# Editing a minibinder against an anti-anti-sigma factor

The binder covers a mixed surface on an anti-anti-sigma factor from Gammaproteobacteria. Target helices supply leucine, methionine and phenylalanine side chains, while neighboring loops add charged groups.

Target sequence: MRPGQILVADHAGVYVIKMVGDVRLTLCISFDQFIDTMFSRDDFCDVMFDLSEAEAIDSTTLGLMAKIALQGREEKGITPVIFSNNDSINRLLQTMGFQEIFTIVSDLEAPVQPEQPLAMDATEEQQVKEKVIEAHKILMGLNQDNRETFRNLVKMLEER

Starting binder: PRSLFRQALIALIAMARRRAGDDDDDDDDDDVDDLDEDELERAARRLARLYADNLYIIAFYRIVLDVRDYFGENGNGNGYAAAQ

Here is the predicted structure of the unmutated complex.
Amino acid sequence: MRPGQILVADHAGVYVIKMVGDVRLTLCISFDQFIDTMFSRDDFCDVMFDLSEAEAIDSTTLGLMAKIALQGREEKGITPVIFSNNDSINRLLQTMGFQEIFTIVSDLEAPVQPEQPLAMDATEEQQVKEKVIEAHKILMGLNQDNRETFRNLVKMLEER
Amino acid sequence: PRSLFRQALIALIAMARRRAGDDDDDDDDDDVDDLDEDELERAARRLARLYADNLYIIAFYRIVLDVRDYFGENGNGNGYAAAQ
Repeated sequence: MRPGQILVADHAGVYVIKMVGDVRLTLCISFDQFIDTMFSRDDFCDVMFDLSEAEAIDSTTLGLMAKIALQGREEKGITPVIFSNNDSINRLLQTMGFQEIFTIVSDLEAPVQPEQPLAMDATEEQQVKEKVIEAHKILMGLNQDNRETFRNLVKMLEER
Repeated sequence: PRSLFRQALIALIAMARRRAGDDDDDDDDDDVDDLDEDELERAARRLARLYADNLYIIAFYRIVLDVRDYFGENGNGNGYAAAQ
């Protein structure tokens, strides 16, 4: 099993986020911090995702990708592009309703090659829990199917 | 217990029962509080197997497995004793 990575690069305000292998929950804090950093840059103008080497993506990571799309639309008027050539990943994206907030392409590949991995830092259990809740609430906001699917999950995580 | 692993197991079970299309008043959710962590994990694994083609369930089940591996008390106690 290939260890999962999130690789990032910036080219004159255009950010490329590449997901490799089995992207695991332990990356969610550093990924969320990267989101904040990216949107804080004065030169930020666009973002795209390269999922061509992704083997698996969990729903928390999907929720954080959705956070980027929603914030990018609100703050910069952009619709990010996802490059994906894997039928399994494409079905997952469609299931979550990502075609409504991303432009998903499978026959065009950007020439950007991110090489800098986000750190996998040890994090507290509570921080991860809070991020899982946040990400799933974002997914719930995308459409009615997601809301119905994740409503009880979020309720159980918020109730101790 | 209030561990994230236990909560993630209960959350998966709740999500899977909702996807089964249960429209009747169903009190089965109350019985999850009576189960220990091993019983919850067995139930969650059964549900993940039953719904292996359900992308919502599988995408969250990956989270449950990660929580087990990094925060679970039932497997091994993390590396605290091995830390320098």

The 84-residue binder engages mainly through two helices. Helix 1 lies along target residues T149 to L157, and helix 4 runs from target T95 past S59 to R24. Nothing here is measured in a laboratory: structures and outcomes alike are computed. Each candidate is built from and compared with the reference, the best design so far.

## 1. D29L, A59V, I63L

Together, D29L, A59V and I63L are predicted to diminish affinity. In helix 4, V59 reaches target M96 but loses alanine's backbone hydrogen bond to target S59. L63 keeps target L25 and trades D58, S59 and T60 for L153, while L29 only grazes target M156. The new greasy contacts may not repay the looser fit around target S59.

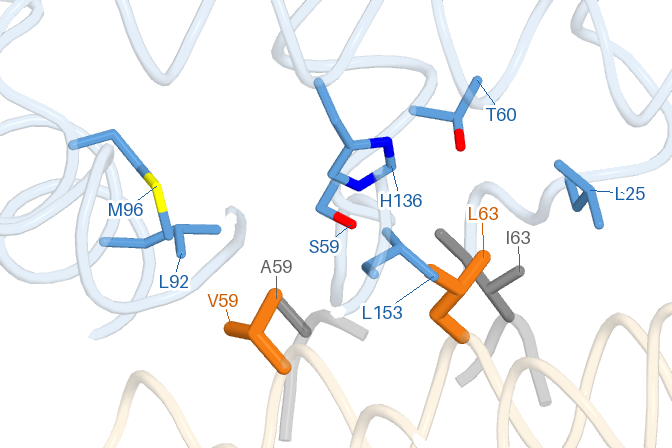
I63L and A59V near target L25, S59 and M96, with old side chains gray, new ones orange and target residues blue. These views use one predicted model apiece and draw its polar contacts as dashes; the text counts only contacts that most of the models share.

## 2. S3K, M15L, R62Y

With S3K, M15L and R62Y in place, predicted binding falls sharply, and no reliable complex emerges. Binder M15 normally rests on target T149, F150 and L153, R62 on target A56, and S3 hardly participates. Branched leucine may fit less well than flexible methionine, but the edits cannot be separated.

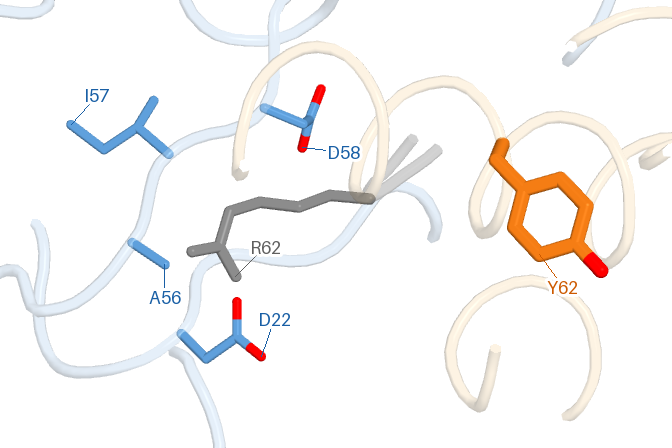
R62Y, overlaid on the reference pose, near target D22, A56 and D58.

## 3. L4I, I63A

The L4I, I63A form is predicted to grip the target far less tightly, and its placement is uncertain. Binder L4 normally lies against target E125, V128 and K129. Isoleucine moves its branch toward the backbone, while alanine at 63 removes most of a side chain fitted beside target L25, possibly leaving a gap.

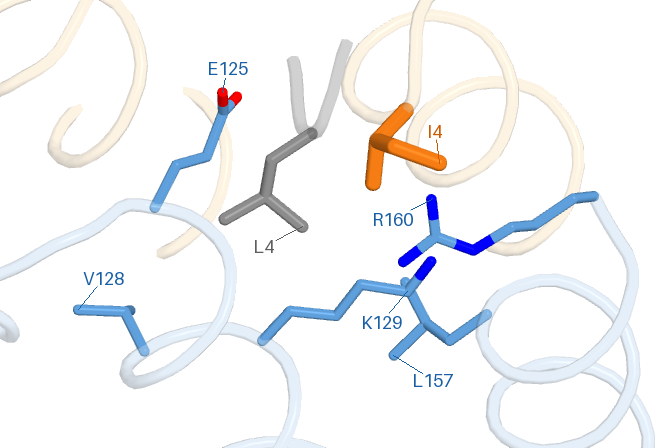
L4I, overlaid on the reference pose, near target E125, V128 and K129.

## 4. F5Y, Y56R, D66N

After F5Y, Y56R and D66N, predicted affinity holds, and the reference stays. Binder R56 reproduces tyrosine's hydrogen bonds to target N146 and the T95 backbone, and its long stem still covers M96 and F150. Binder N66 exchanges a salt bridge with target R24 for a hydrogen bond and releases L25. Position 5 contributes little either way.

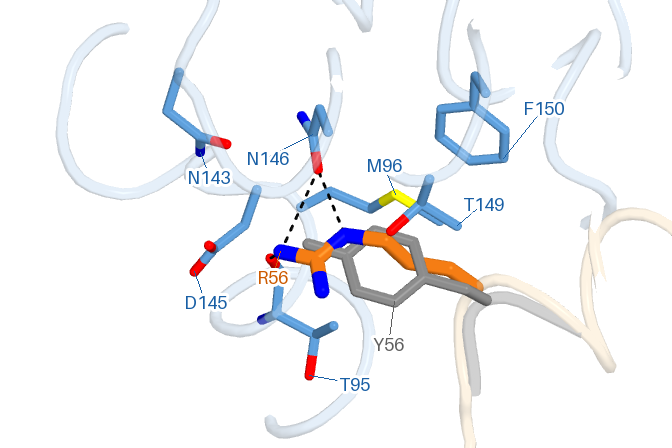
Y56R among target T95, M96, N146 and F150.

## 5. D33E, L55P

Introduce D33E and L55P and the prediction is a steep decline in binding, with no dependable pose. Binder D33, in helix 2, has no lasting target contact, whereas L55 in helix 4 touches target R91, L92 and T95. Proline restricts the backbone, but this pair cannot show which edit is responsible.

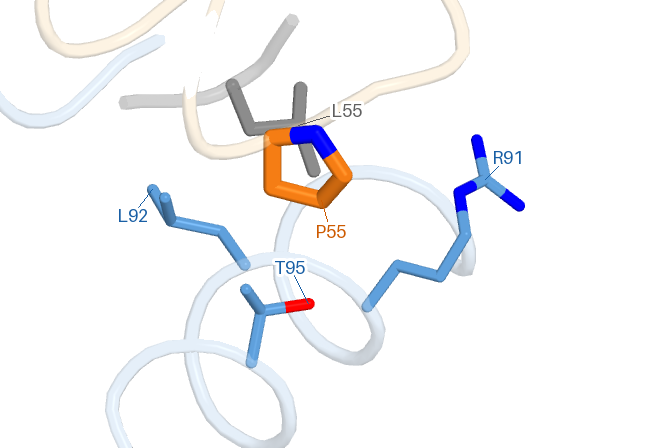
L55P beside target R91, L92 and T95.

## 6. S3D, R62I, Y70W

S3D, R62I and Y70W seem to diminish predicted affinity greatly, leaving the binder without a settled position. Isoleucine removes a positive charge near target A56 and its acidic neighbors, and tryptophan enlarges the ring that meets target T26. Either could matter, as could the added acid near target E125.

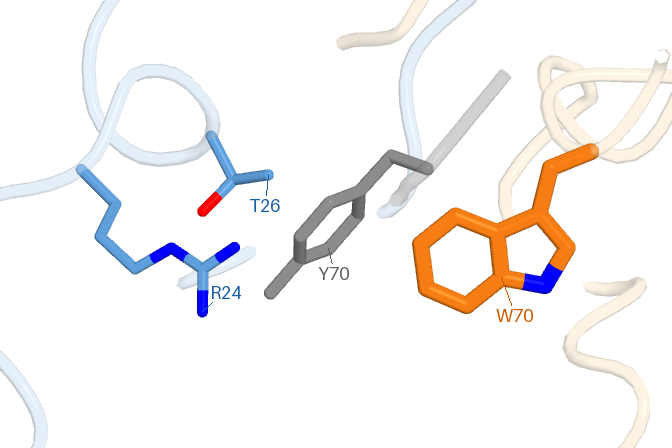
Y70W, overlaid on the reference pose, near target R24 and T26.

## 7. L4K, R19K, F60K

With L4K, R19K and F60K in place, modelled binding drops steeply and no trustworthy pose remains. Binder R19 normally hydrogen-bonds to target T149, and F60 sits against target H136 and L153. Lysines at 4 and 60 put charge where hydrophobic side chains were, which is probably costly.

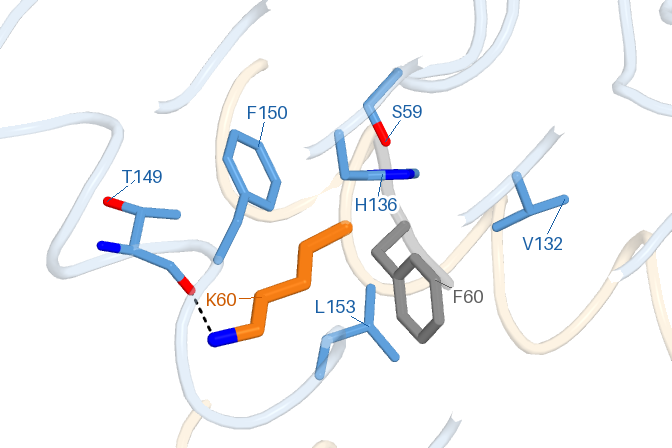
F60K near target H136, F150 and L153.

## 8. A59W, R62K, D69W

The A59W, R62K, D69W form has a much weaker predicted grip and cannot be placed reliably. Tryptophan at 59 may crowd the close backbone approach to target S59. At 69 it removes the acid that pairs with target R24, while K62 preserves charge but shortens the reach.

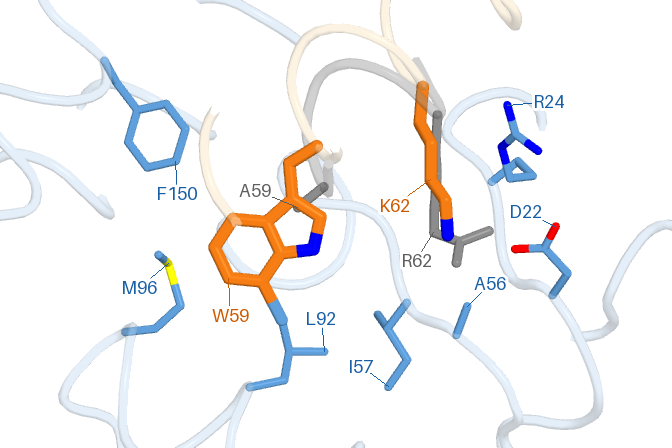
A59W and R62K near target D22, A56, L92 and M96.

## 9. V67I, D69N, F71M

As a result of V67I, D69N and F71M, predicted affinity decreases greatly, and the binder shifts. Neutral N69 loses the salt bridge to target R24. M71 leaves target E124 and E125, lying on V128, K129 and V132, while I67 only brushes target L153. Binder L4 also loses its hold on target E125, suggesting that the disturbance spreads across both helices.

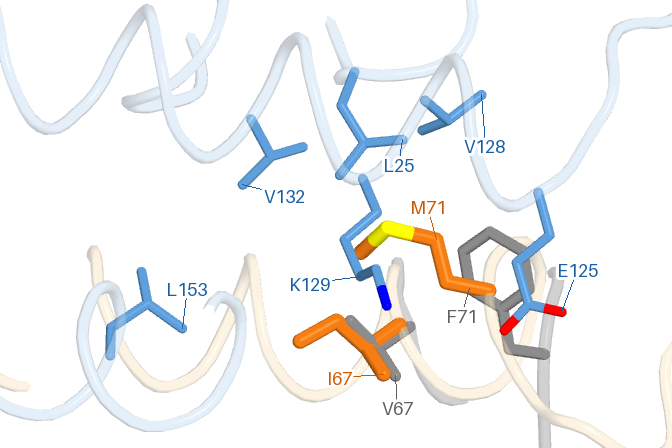
F71M and V67I near target L25, V128 and V132, with the old binder overlaid on the new pose.

## 10. A11E, F60L, R62E

Introduce A11E, F60L and R62E and the result is a predicted decline in binding, with a displaced pose. Binder E11 leaves target L153 and L157 to hydrogen-bond with N152. L60 moves from target H136 and L153 to T149 and F150, and E62 makes a backbone hydrogen bond to target R24. The new polar links apparently fail to replace the hydrophobic fit.

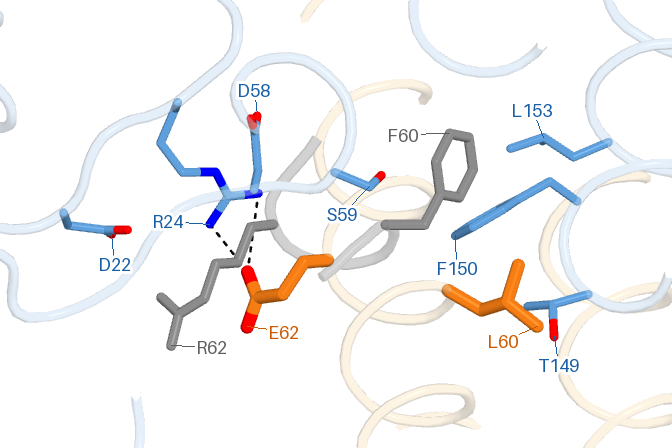
F60L and R62E near target R24, T149, F150 and L153.

## 11. A14L, R19L, L55P

A14L, R19L and L55P are predicted to enhance affinity, and this candidate becomes the reference. In helix 1, L14 fills out against target N152, which alanine scarcely reached, while L19 gives up the hydrogen bond to target T149. Binder Q7 gains contacts with target M156 and L157. Closer seating of helix 1 may explain the gain, though no edit is isolated.

Binder P55 retains target R91, L92 and T95. Proline is often tolerated near the start of a helix, and it cannot by itself account for candidate 5.

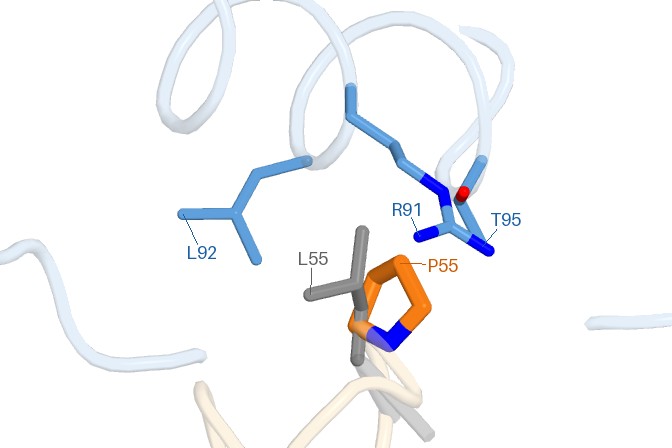
L55P against target R91, L92 and T95.

## 12. Q7K, D69E

With Q7K and D69E in place, predicted binding rises, and both edits join the reference. Binder K7 loses glutamine's hydrogen bond to target K129, now a nearby like charge, but lies along target M156 and L157 and hydrogen-bonds to the L157 and E159 backbone. Lysine may suit the exposed carbonyls at this helix end. Binder E69 keeps the salt bridge to target R24, and L14 now also touches target M156.

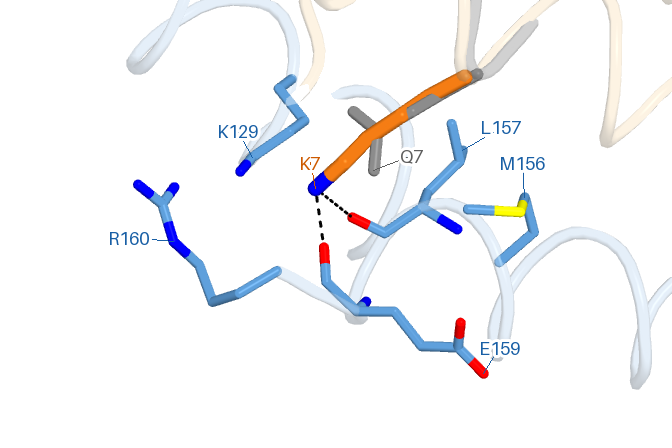
Q7K near target K129, M156, L157 and E159.

## 13. L4F, D33E, I63L

The L4F, D33E, I63L form is expected to grip less tightly. Binder F4 reaches target V132 and L157 but loses the backbone hydrogen bond to E125, and E33 stays out of contact. As in candidate 1, L63 abandons target D58, S59 and T60, suggesting that isoleucine's shape matters here.

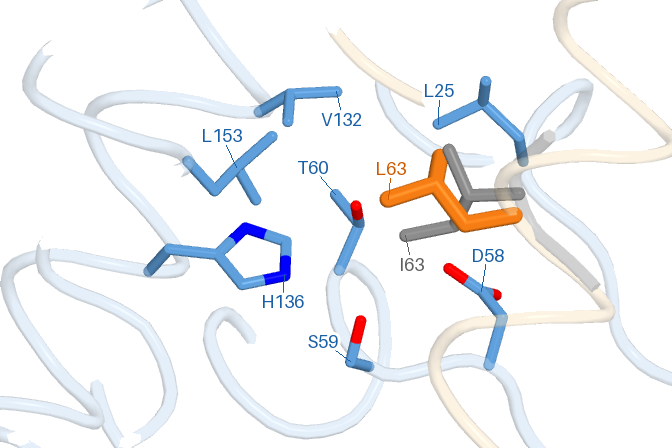
I63L near target L25, D58, S59 and T60.

## 14. L4F, Y56A

Following L4F and Y56A, predicted affinity holds, so the reference is unchanged. Binder F4 keeps the backbone bond to target E125 and adds V128 and L157. A56 loses tyrosine's hydrogen bonds and only skims target T95, M96, T149 and F150. Either tyrosine contributes less than its contacts imply, or F4 and new contacts from binder Y80 compensate.

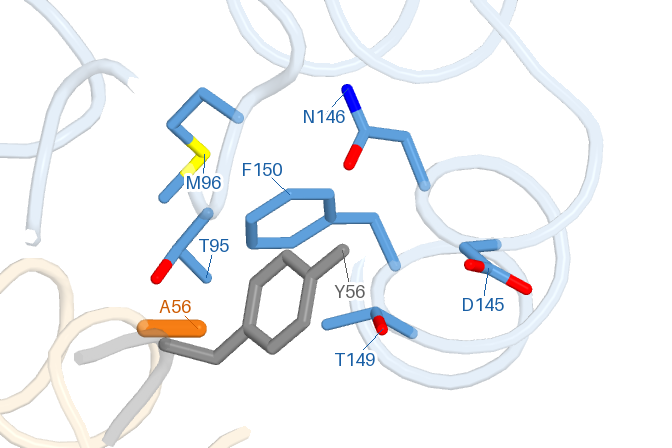
Y56A near target T95, M96, N146 and F150.

## 15. L4Y, F60Y, I63Q

Introduce L4Y, F60Y and I63Q and predicted binding declines severely, with no credible pose. Each edit adds a polar group to a hydrophobic binder position, facing target K129, L153 and L25 respectively. Burying such groups without hydrogen-bond partners is a plausible penalty.

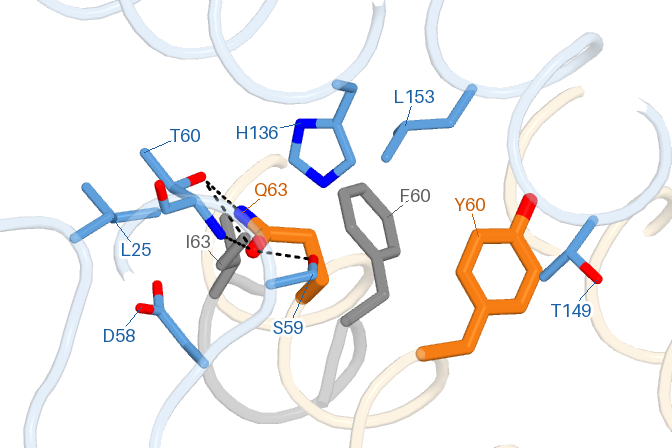
I63Q and F60Y near target L25, S59, H136 and L153.

## 16. L19N, Y70H, F71L

L19N, Y70H and F71L appear to diminish computed affinity greatly, and the complex is poorly defined. Binder L19 only brushes target T149, but Y70 covers target T26 and F71 covers target E124, E125 and V128. Shrinking both side chains may loosen this end of helix 4.

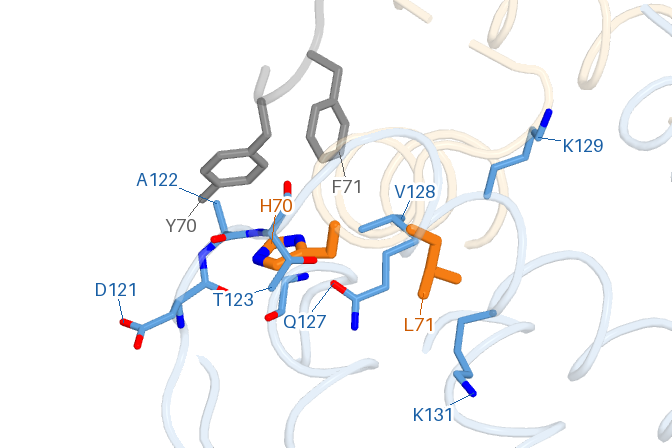
F71L and Y70H, overlaid on the reference pose, near target T26, T123 and V128.

## 17. P1L, A11S, R62E

With P1L, A11S and R62E in place, predicted binding falls steeply and the pose is uncertain. In the current reference, binder R62 forms a salt bridge with target D22 and lies against D58, so glutamate would face two acids. S11 also brings a hydroxyl toward target L153 and M156, while position 1 is peripheral.

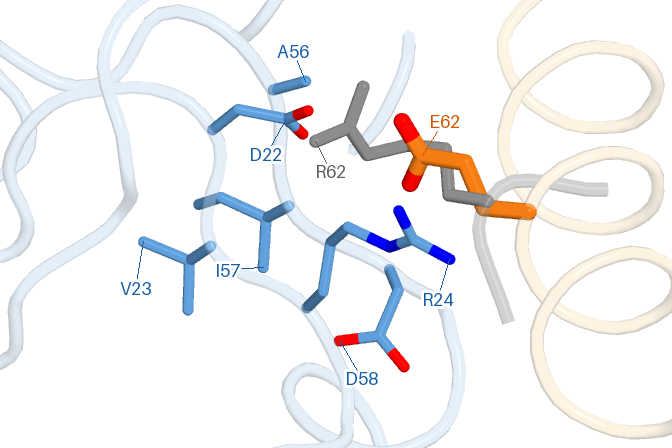
R62E near target D22, A56 and D58.

## 18. R2W, L19T

The R2W, L19T form is predicted to grip far less tightly. Binder W2 gains contact with target M156 and R160, while T19 loses a marginal touch on target T149. Binder K7 loses its bond to the target E159 backbone, and L14 leaves target M156. These modest changes do not readily explain so large a drop.

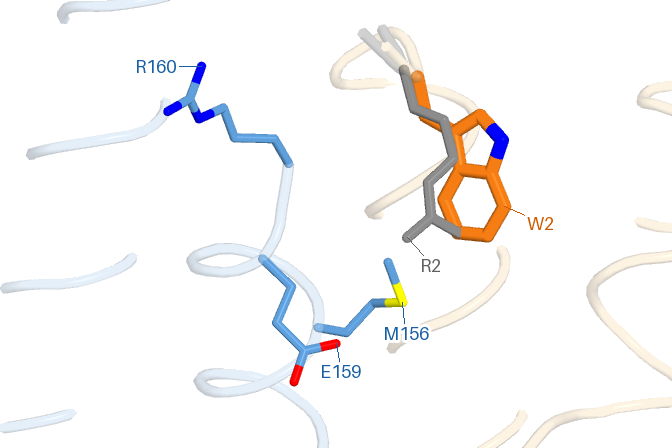
R2W beside target M156, E159 and R160.

## What this target favors

The best design is candidate 12, carrying Q7K, A14L, R19L, L55P and D69E. Its modelled interface is confident, and its predicted binding is far better than the starting binder's.

Final binder: PRSLFRKALIALILMARRLAGDDDDDDDDDDVDDLDEDELERAARRLARLYADNPYIIAFYRIVLDVREYFGENGNGNGYAAAQ

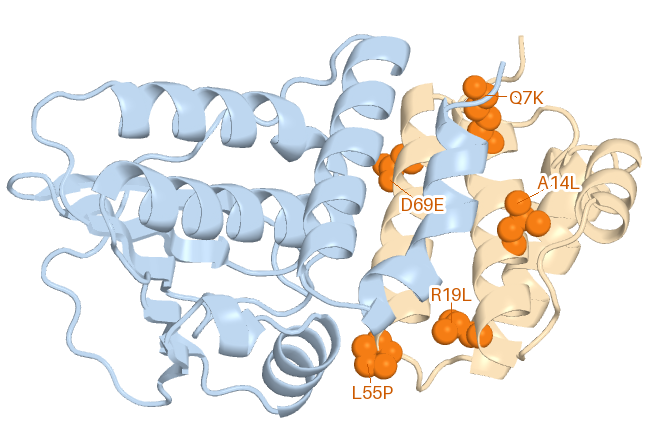
The whole final complex, with the target pale blue, the binder pale orange and side chains differing from the start as orange spheres.

Because the edits come in groups, individual preferences remain inferences. On binder helix 1, the predictions favor a hydrophobic residue at 4, lysine at 7 reaching the target backbone around L157, and small A11 with nonpolar L14 and M15 along target T149 to M156.

On helix 4, they favor small A59 against target S59, F60 against target H136 and L153, I63 beside target L25, and aromatic rings at 70 and 71. Charges are best matched, with binder R62 facing target D22 and an acid at 69 facing target R24. Binder positions 55, 56 and 66 appear more forgiving.

The predictions discourage added bulk at binder position 59, polar groups at 11, 60 or 63, even the conservative leucine at 63, and loss of the complementary charges at 62 and 69.